The target is a DUF7718 domain-containing protein from unclassified Aenigmarchaeota.

Target sequence: MWFIMKTKSEHGKRIIRVLETDENGDPISRFRTEIYTEKGQPINYVIQLEVKTKRLLKKEWKPVIRYNYSHEISHRDIYNLKGDKIKENLGFFKDLKHAIDYGIKDIKSNWEIYIEKFKSDKKWKP

Starting binder sequence: GFLSGLSKSPYNKELFVQLGLNYSFDQLQKGKVSIDEIAKDFKKVMTKEEFEKAAKESLDFQKPYFAEEFQKLMEKMVKEILKKMK

Predicted starting complex, target first:
């Protein structure tokens, strides 16, 4: 048990959860979490809903909504297909763990609607 | 109005989080937004009873996640708005 705790460092741990696949089983929407820790405590995070674009021959993952932390404030960035961005500051959370949980819950609950708004090519808010 | 700047449905669970943030920052910047103006905007779109229900749902939704001091500020703001919606 002690040895396992030392090998399970969460420094920069990246986890991807696939939300949707195409007919071939290839991922087309997902969300990505990155949690950065220092001495076992979260100090930063990124939680991002992403879609794979199928426009033309260029295929890449584009952000739809991103939750992150900077300057001691949790915020989210909201994108459209053209790459326009709106930034929203979030509330004052109990701690970073609760901010992370909030962002994950929001994406799990709303990802289909968010992707729909993203594709409208207008600036949008959740 | 003030609500249109938030671009959220009056029934959105995050409305009061965003409202509370804007109110908090406004208080730090010398109180440019009044409770009277907020109440006036809410009266255009809902009854006092609908506001009270929406506010309770939003406050309950945020309580597990947000700092107690922020929760208290939002509760105070909601009480002040209710007084003006009579």
């Amino acid at each position: 048990m002690w040895f396992i705790m030392k090998t399970k460092s969460e420094h920069g741990k990246r986890i991807i959860r696939v939300l949707e696949t195409d007919e071939n089983g290839d991922p087309i929407s997902r969300f990505r979490t990155e949690i950065y820790t220092e001495k076992g405590q979260p100090i930063n995070y990124v939680i991002q809903l992403e879609v794979k674009t199928k426009r033309l021959l260029k295929k890449e993952w584009k952000p739809v909504i991103r939750y992150n932390y900077s300057h001691e404030i949790s915020h989210r960035d909201i994108y459209n297909l053209k790459g326009d961005k709106i930034k929203e500051n979030l509330g004052f959370f109990k701690d970073l763990k609760h901010a992370i949980d909030y962002g994950i819950k929001d994406i799990k609950s709303n990802w289909e609607i968010y992707i729909e708004k993203f594709k409208s090519d207008k600036k949008w808010k959740p | 109005g003030f609500l249109s700047g938030l671009s959220k449905s009056p029934y959105n669970k995050e409305l009061f989080v965003q409202l509370g943030l804007n109110y908090s920052f406004d208080q730090l910047q010398k109180g440019k937004v009044s409770i009277d103006e907020i109440a006036k905007d809410f009266k255009k779109v809902m009854t006092k009873e609908e506001f009270e229900k929406a506010a309770k749902e939003s406050l309950d939704f945020q309580k597990p996640y947000f700092a107690e001091e922020f929760q208290k500020l939002m509760e105070k703001m909601v009480k002040e708005i209710l007084k003006k919606m009579k």

All structures and outcomes below are computational predictions, and none has been tested by experiment.

## Trial 1: P64Y, A67E and F70M

In the starting binder, Pro64 and Ala67 form backbone hydrogen bonds with the target's Lys94 and Phe92, respectively, while Phe70, in helix 4, rests against target Gly91 and Phe92. Replacing all three is predicted to be very harmful. The variant cannot be placed reliably on the target, and the loss cannot be assigned to any one substitution.

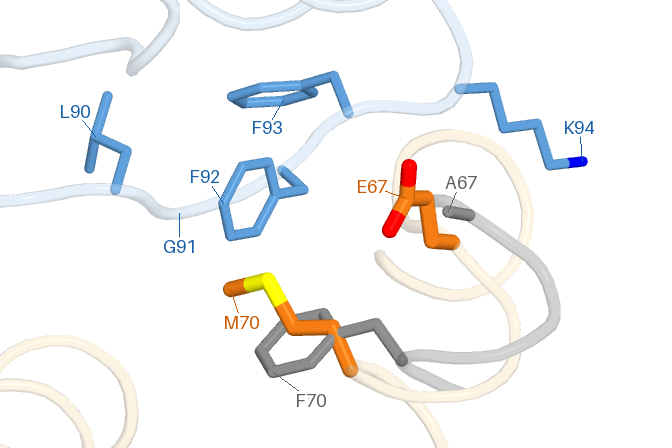
A67E and F70M beside target Gly91, Phe92 and Lys94, with old side chains in gray, new ones in orange and target residues in blue. Dashes in these pictures mark polar contacts in a single prediction; the discussion ignores those that don't recur across predictions.

## Trial 2: G5D, Y65R and F66W

The backbone of binder Gly5 hydrogen-bonds to target Lys125. The binder's Tyr65 and Phe66 both lie against target Phe93 and Tyr102, and Tyr65 also bonds to target Lys94 and Lys105. The predicted effect is strongly harmful, leaving no dependable binding mode. Arginine may be repelled by the lysines, or tryptophan may crowd the aromatic cluster.

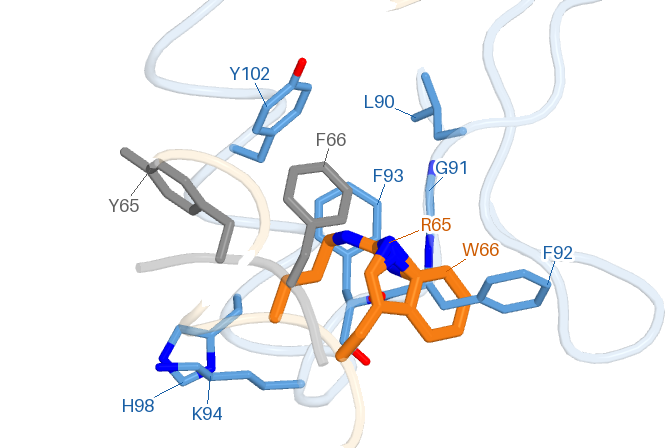
Y65R and F66W, overlaid on the earlier pose, near target Phe92, Phe93, Lys94 and Tyr102.

## Trial 3: F66E

Here only binder Phe66 changes, a loop residue that touches target Gly91, Phe92, Phe93 and Tyr102. Glutamate is predicted to be very harmful, and no credible complex emerges. A carboxylate probably pays heavily for leaving water to sit among aromatic rings, while replacing little of phenylalanine's nonpolar surface.

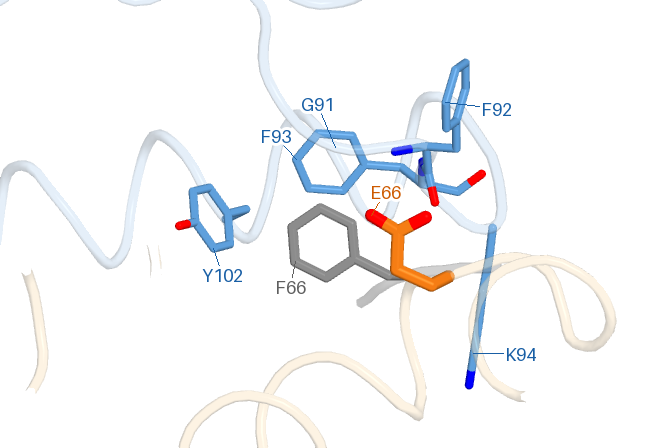
F66E, overlaid on the earlier pose, among target Gly91, Phe92, Phe93 and Tyr102.

## Trial 4: F70V

Valine replaces binder Phe70, whose ring covers target Gly91 and Phe92. Although the position stays hydrophobic, the substitution is predicted to be severely harmful. The binder's placement becomes uncertain, perhaps because valine is too short to reach the target loop, or because its branching near the backbone suits a helix poorly.

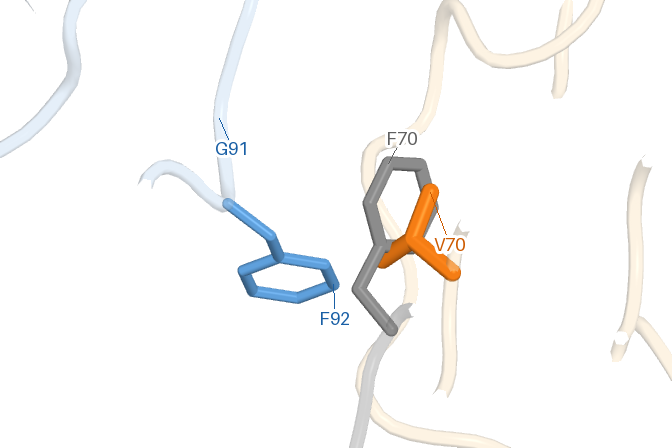
F70V opposite target Gly91 and Phe92.

## Trial 5: E14Q, F61Y and Y65Q

Binder Glu14, in helix 1, forms a salt bridge with target Arg76 and a hydrogen bond with target Tyr102, a ring that Phe61 and Tyr65 of binder helix 3 also touch. Together the substitutions are predicted to be very harmful. No trustworthy pose remains, possibly because three contacts with the same tyrosine are disturbed at once.

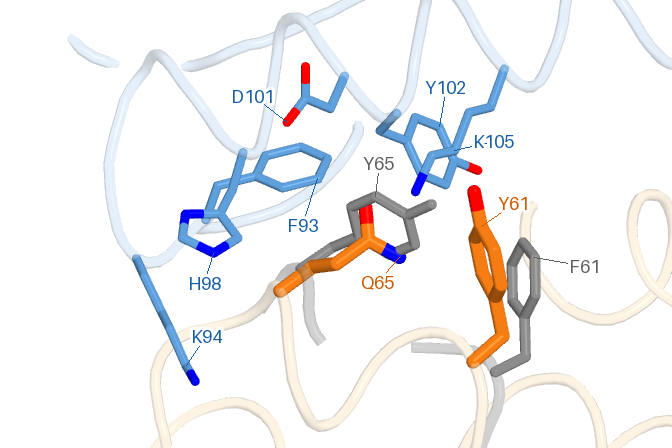
Y65Q and F61Y near target Phe93, Asp101, Tyr102 and Lys105.

## Trial 6: F70Q

Binder Phe70, against target Gly91 and Phe92, now becomes glutamine. This is predicted to be harmless but essentially neutral, so the starting design remains the running best. Gln70 keeps the contact with Gly91 and hydrogen-bonds to the backbone of Phe92. The pose shifts, bringing binder Ala67 against target Phe92 while binder Lys8 and Leu21 give up some contacts. Compared with valine, glutamine's greater reach and its amide may make up for the missing ring.

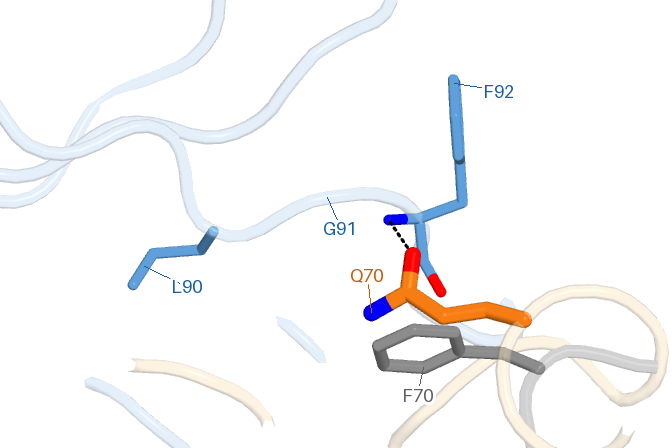
F70Q beside target Leu90, Gly91 and Phe92.

## Trial 7: F66N

Asparagine takes the place of binder Phe66 among the target's Phe92, Phe93 and Tyr102. The prediction is of a highly harmful change, with no well-defined complex. Since a neutral amide fails as glutamate does, losing the large nonpolar ring seems a better explanation than charge alone.

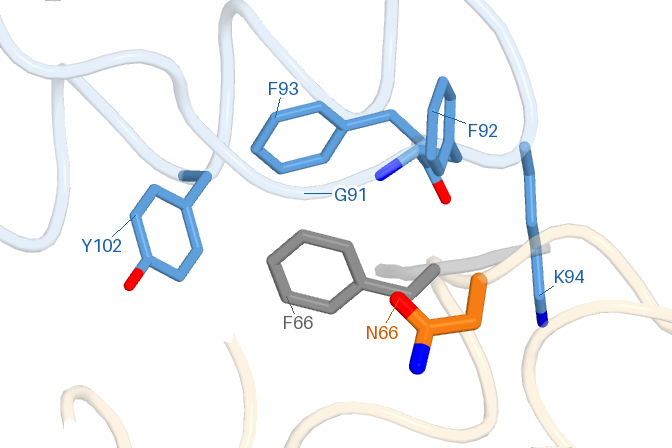
F66N, overlaid on the earlier pose, with target Phe92, Phe93 and Tyr102.

## Trial 8: L21V, Y65Q and F70T

Binder Leu21, in helix 1, lies along the target from Asn89 to Phe92. Binder Phe70 shares the end of that stretch, and binder Tyr65 meets target Phe93, Asp101 and Tyr102. Shrinking all three is predicted to be very harmful, and the pose is unresolved. Lost nonpolar coverage is a plausible cause, and threonine has the short, branched shape that fares badly at position 70 in trial 4.

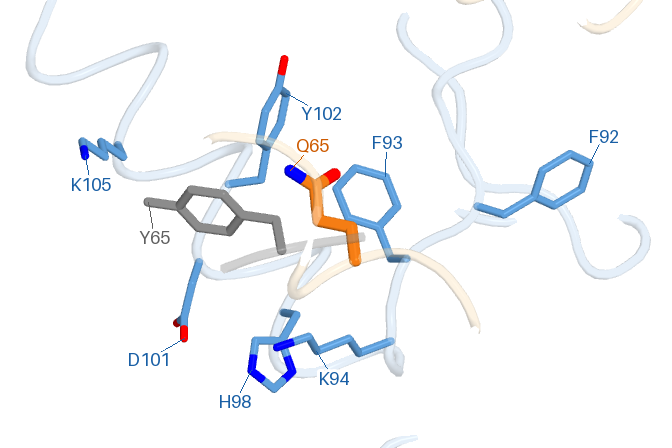
Y65Q, overlaid on the earlier pose, near target Phe93, Asp101, Tyr102 and Lys105.

## Trial 9: E14Y, Y65Q and F66H

The binder's Glu14, Tyr65 and Phe66 all contact target Tyr102, and Glu14 also pairs with target Arg76. This combination is predicted to be strongly harmful and yields no reliable arrangement. Histidine may be too small and polar to stand in for phenylalanine, although the other substitutions could matter as much.

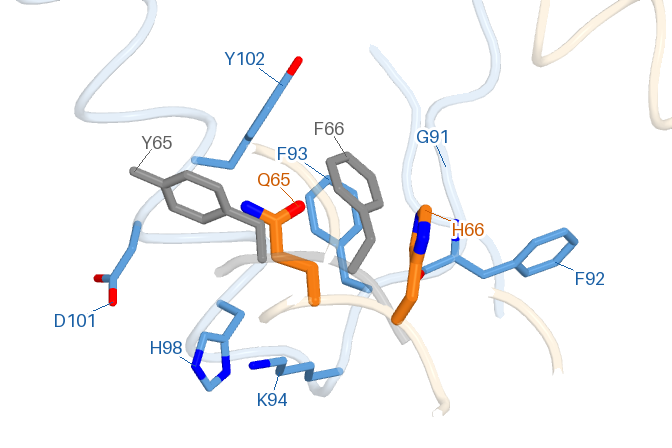
Y65Q and F66H, overlaid on the earlier pose, beside target Phe92, Phe93 and Tyr102.

## Trial 10: L6K

Leu6, in the binder's N-terminal loop, only grazes target Lys125. Lysine here is predicted to be helpful, and the variant becomes the running best. Lys6 has no stable partner on the target, so its own contacts do not explain the gain. The binder does, however, adopt a different pose, in which its Tyr11 meets target Ile113 and its Gln18 bonds to target Tyr102 instead of Asn89.

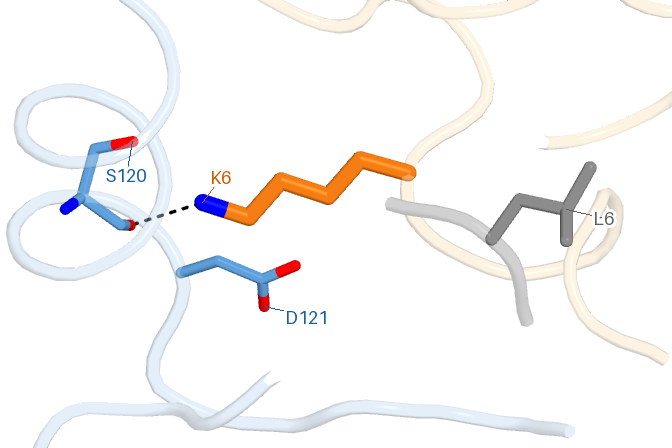
L6K near target Ser120 and Asp121, with the old binder overlaid on the new pose.

## Trial 11: Y11Q, N22F and K30H

In the L6K design, the binder's loop residue Tyr11 leans on target Ile113. In binder helix 1, Asn22 brushes target Arg76 and Tyr102, and Lys30 just reaches target Asn89. The three substitutions are predicted to be harmful. Binder Phe22 gains contact with target Leu90, and binder Phe66 with target Phe92, but Gln11 and His30 make no lasting contact. Losing the tyrosine's packing may outweigh the additions.

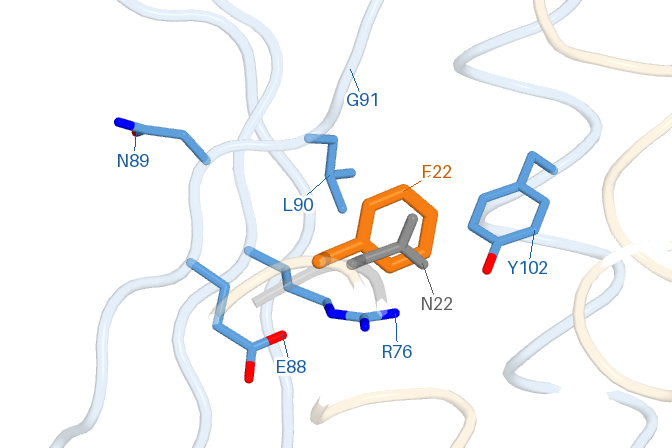
N22F near target Arg76, Asn89, Leu90 and Tyr102.

## Trial 12: P10N, A67Y and F70M

Binder Pro10 has no consistent partner, whereas binder Ala67 and Phe70 both touch target Phe92, with Phe70 also covering target Gly91. The predicted outcome is harmful. Asn10 stays unengaged, Tyr67 keeps only the backbone hydrogen bond, and Met70 touches only Phe92. Binder Phe25 and Phe66 gain contact with that ring, but Phe66 also leaves Gly91, which suggests a poorer fit along this target loop.

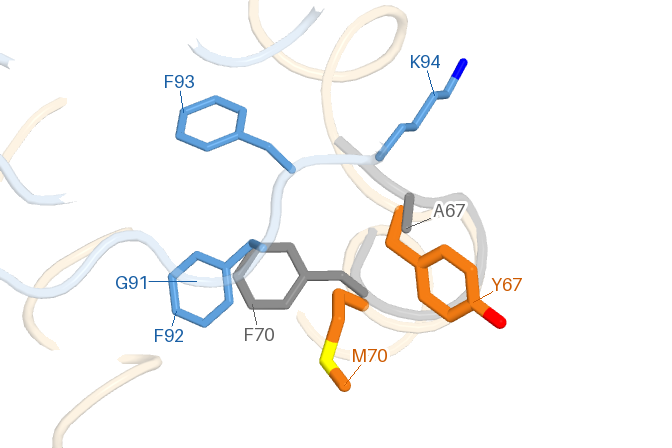
A67Y and F70M along target Gly91, Phe92, Phe93 and Lys94.

## Trial 13: Y11D, N22S and F66V

Binder Tyr11 contacts target Ile113, binder Asn22 is marginal to the interface, and binder Phe66 sits against target Gly91, Phe93 and Tyr102. Changing them together is predicted to be very harmful, with no convincing pose. The result fits a need for phenylalanine's bulk at position 66, though placing aspartate beside a nonpolar target residue may also contribute.

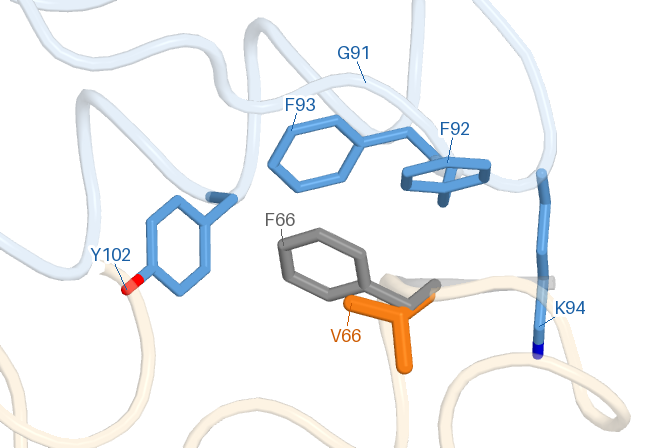
F66V among target Gly91, Phe93 and Tyr102.

## Trial 14: P10V, K13N and Q18R

Neither Pro10 nor Lys13 of the binder holds a target contact, while its Gln18, in helix 1, hydrogen-bonds to target Tyr102. The set is predicted to be very helpful and joins L6K in the running best.

Val10 now lies against target Glu116 and Lys117, presumably using the nonpolar stems of their side chains, while Asn13 remains free. Arg18 keeps the bond to Tyr102 and adds a salt bridge with target Asp106, which may offset the nearby positive charge of target Arg76. Elsewhere, binder Asp26 bonds to target Asn89 and binder Gln62 to target Tyr102, although binder Leu19 leaves target Tyr114. Both the packing and the charge pair could contribute, and this trial does not separate them.

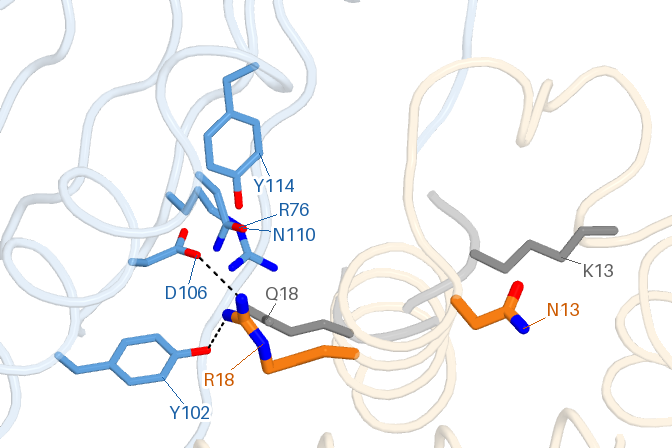
Q18R and K13N with target Arg76, Tyr102, Asp106, Asn110 and Tyr114.

## Trial 15: V10R, F61R and Y65Q

Binder Val10 touches target Glu116 and Lys117, and binder Phe61 covers target Tyr102, Lys105 and Asp106. Binder Tyr65 nestles among target Phe93, His98, Asp101, Tyr102 and Lys105. Their replacement is predicted to be severely harmful, and the binder can no longer be positioned with confidence. Removing both rings probably strips away central packing, and each arginine would also lie near a target lysine.

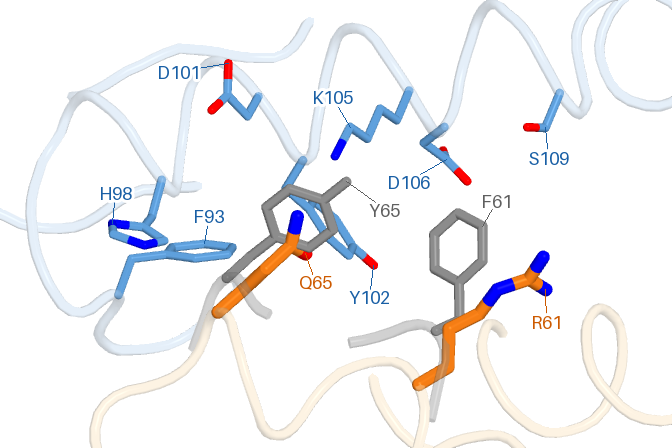
Y65Q and F61R facing target Phe93, His98, Tyr102, Lys105 and Asp106.

## Trial 16: R18L

Leucine replaces binder Arg18, the partner of target Tyr102 and Asp106. On its own, this substitution is predicted to be very harmful. Leu18 makes no persistent contact, the hydrogen bonds from binder Asp26 and Gln62 disappear, and binder Phe61 parts from Asp106. Arginine's long polar side chain therefore appears to support the surrounding interface, which is consistent with a role in the gain of trial 14.

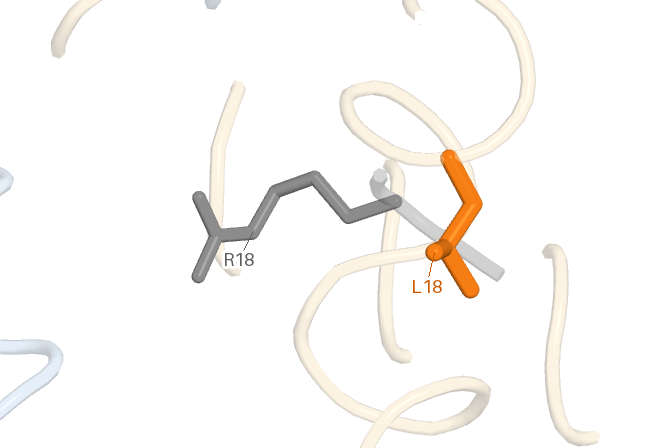
R18L, with the old binder overlaid on the new pose and no target residue near enough to draw.

## Trial 17: F61I

Binder Phe61, which spans target Tyr102, Lys105 and Asp106, becomes isoleucine. A strongly harmful effect is predicted. The binder takes another pose, with Ile61 only skimming Tyr102. Hydrophobicity alone seems insufficient here, as a broad, flat ring can probably cover the target helix in a way a compact, branched side chain cannot.

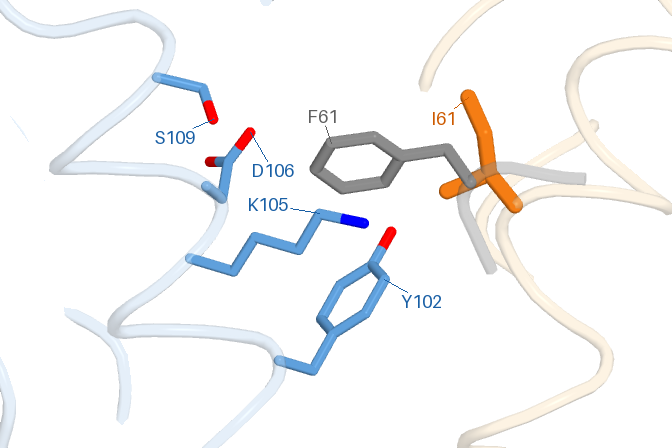
F61I beside target Tyr102, Lys105, Asp106 and Ser109.

## Trial 18: L3G, N12E and L15Y

In the binder's N-terminal loop, Leu3 has no regular partner and Asn12 lightly contacts target Asn110 and Ile113. Binder Leu15, in helix 1, fits against those two residues and target Tyr114. The substitutions are predicted to be very harmful. Gly3 remains unengaged, Glu12 approaches the like charge of target Glu116, and Tyr15 meets target Ile113, Tyr114, Lys117 and Trp124. In the shifted pose, binder Leu19 and Tyr23 gain contacts, but binder Val10 loses its packing and binder Tyr11 leaves Lys117. Repulsion, added bulk or both may displace the loop.

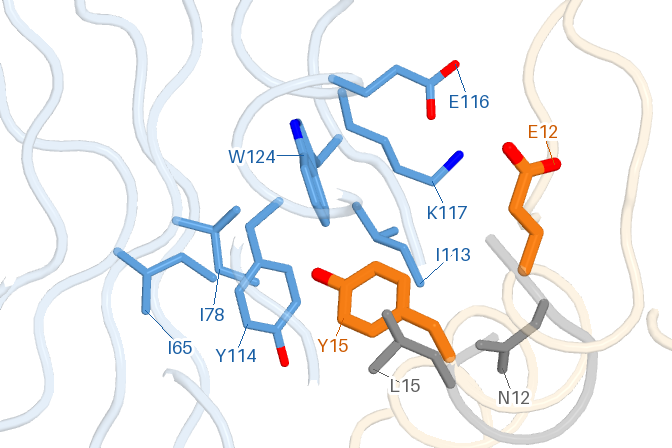
L15Y and N12E near target Ile113, Tyr114, Glu116, Lys117 and Trp124.

## Trial 19: K6Y, Y11F and E14F

The binder's Lys6 and Glu14 lack stable target contacts, while its Tyr11 rests on target Ile113 and Lys117. This set is predicted to be highly harmful. None of the new rings settles on the target, and as the pose shifts, binder Val10 loses target Glu116 and Lys117 and binder Leu15 loses target Asn110. The added nonpolar surface may rearrange this end of the binder, but the contacts do not identify a cause.

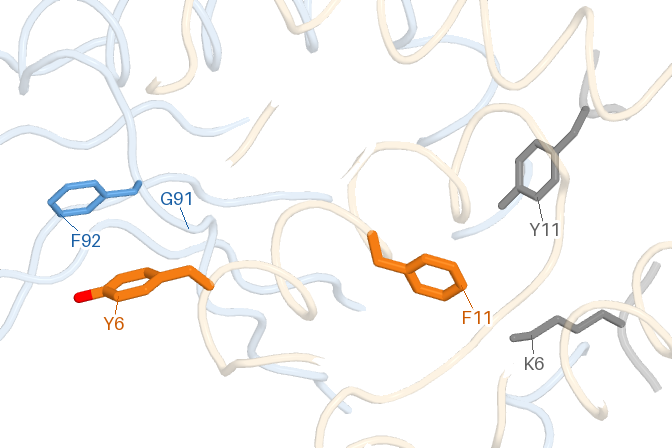
K6Y and Y11F, with target Gly91 and Phe92 drawn and the old binder overlaid on the new pose.

## The resulting design

The best design overall comes from trial 14 and carries L6K, P10V, K13N and Q18R. Its interface is confidently modelled and is predicted to be far better than that of the starting binder.

Final binder sequence: GFLSGKSKSVYNNELFVRLGLNYSFDQLQKGKVSIDEIAKDFKKVMTKEEFEKAAKESLDFQKPYFAEEFQKLMEKMVKEILKKMK

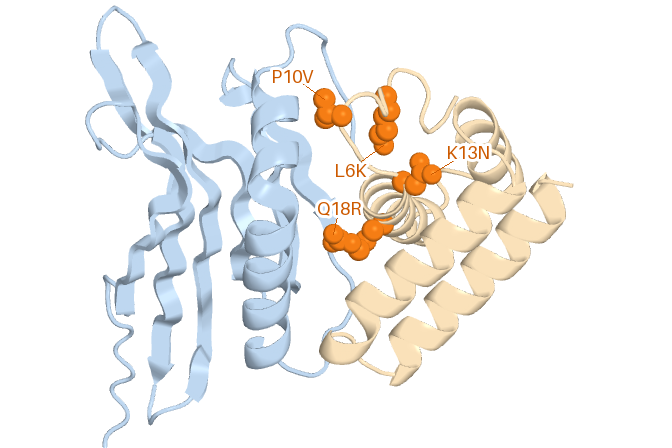
The whole final complex, with the target in pale blue, the binder in pale orange and side chains that differ from the start as orange spheres.

The predictions favor a binder that sets aromatic side chains against the target's Gly91 to Lys94 loop and the helix around its Tyr102. Binder Phe61 and Phe66 are supported by single substitutions, while the case for Tyr65 rests on its contacts and on combined changes. Backbone hydrogen bonds from binder Pro64, Tyr65 and Ala67 run along the target loop. Binder position 70 appears to need reach, since glutamine can replace phenylalanine in the starting design and valine cannot.

On the binder's first helix, the predictions favor Arg18, which links target Tyr102 and Asp106. They also favor keeping binder Val10, Tyr11 and Leu15 against the target helix from Asn110 to Lys117, although none is tested alone, and retaining Lys6, whose benefit is unexplained. The changes they disfavor most clearly are polar or charged residues at binder position 66, short branched ones at 61 or 70, and leucine in place of Arg18. More tentatively, they argue against an acidic side chain beside target Glu116.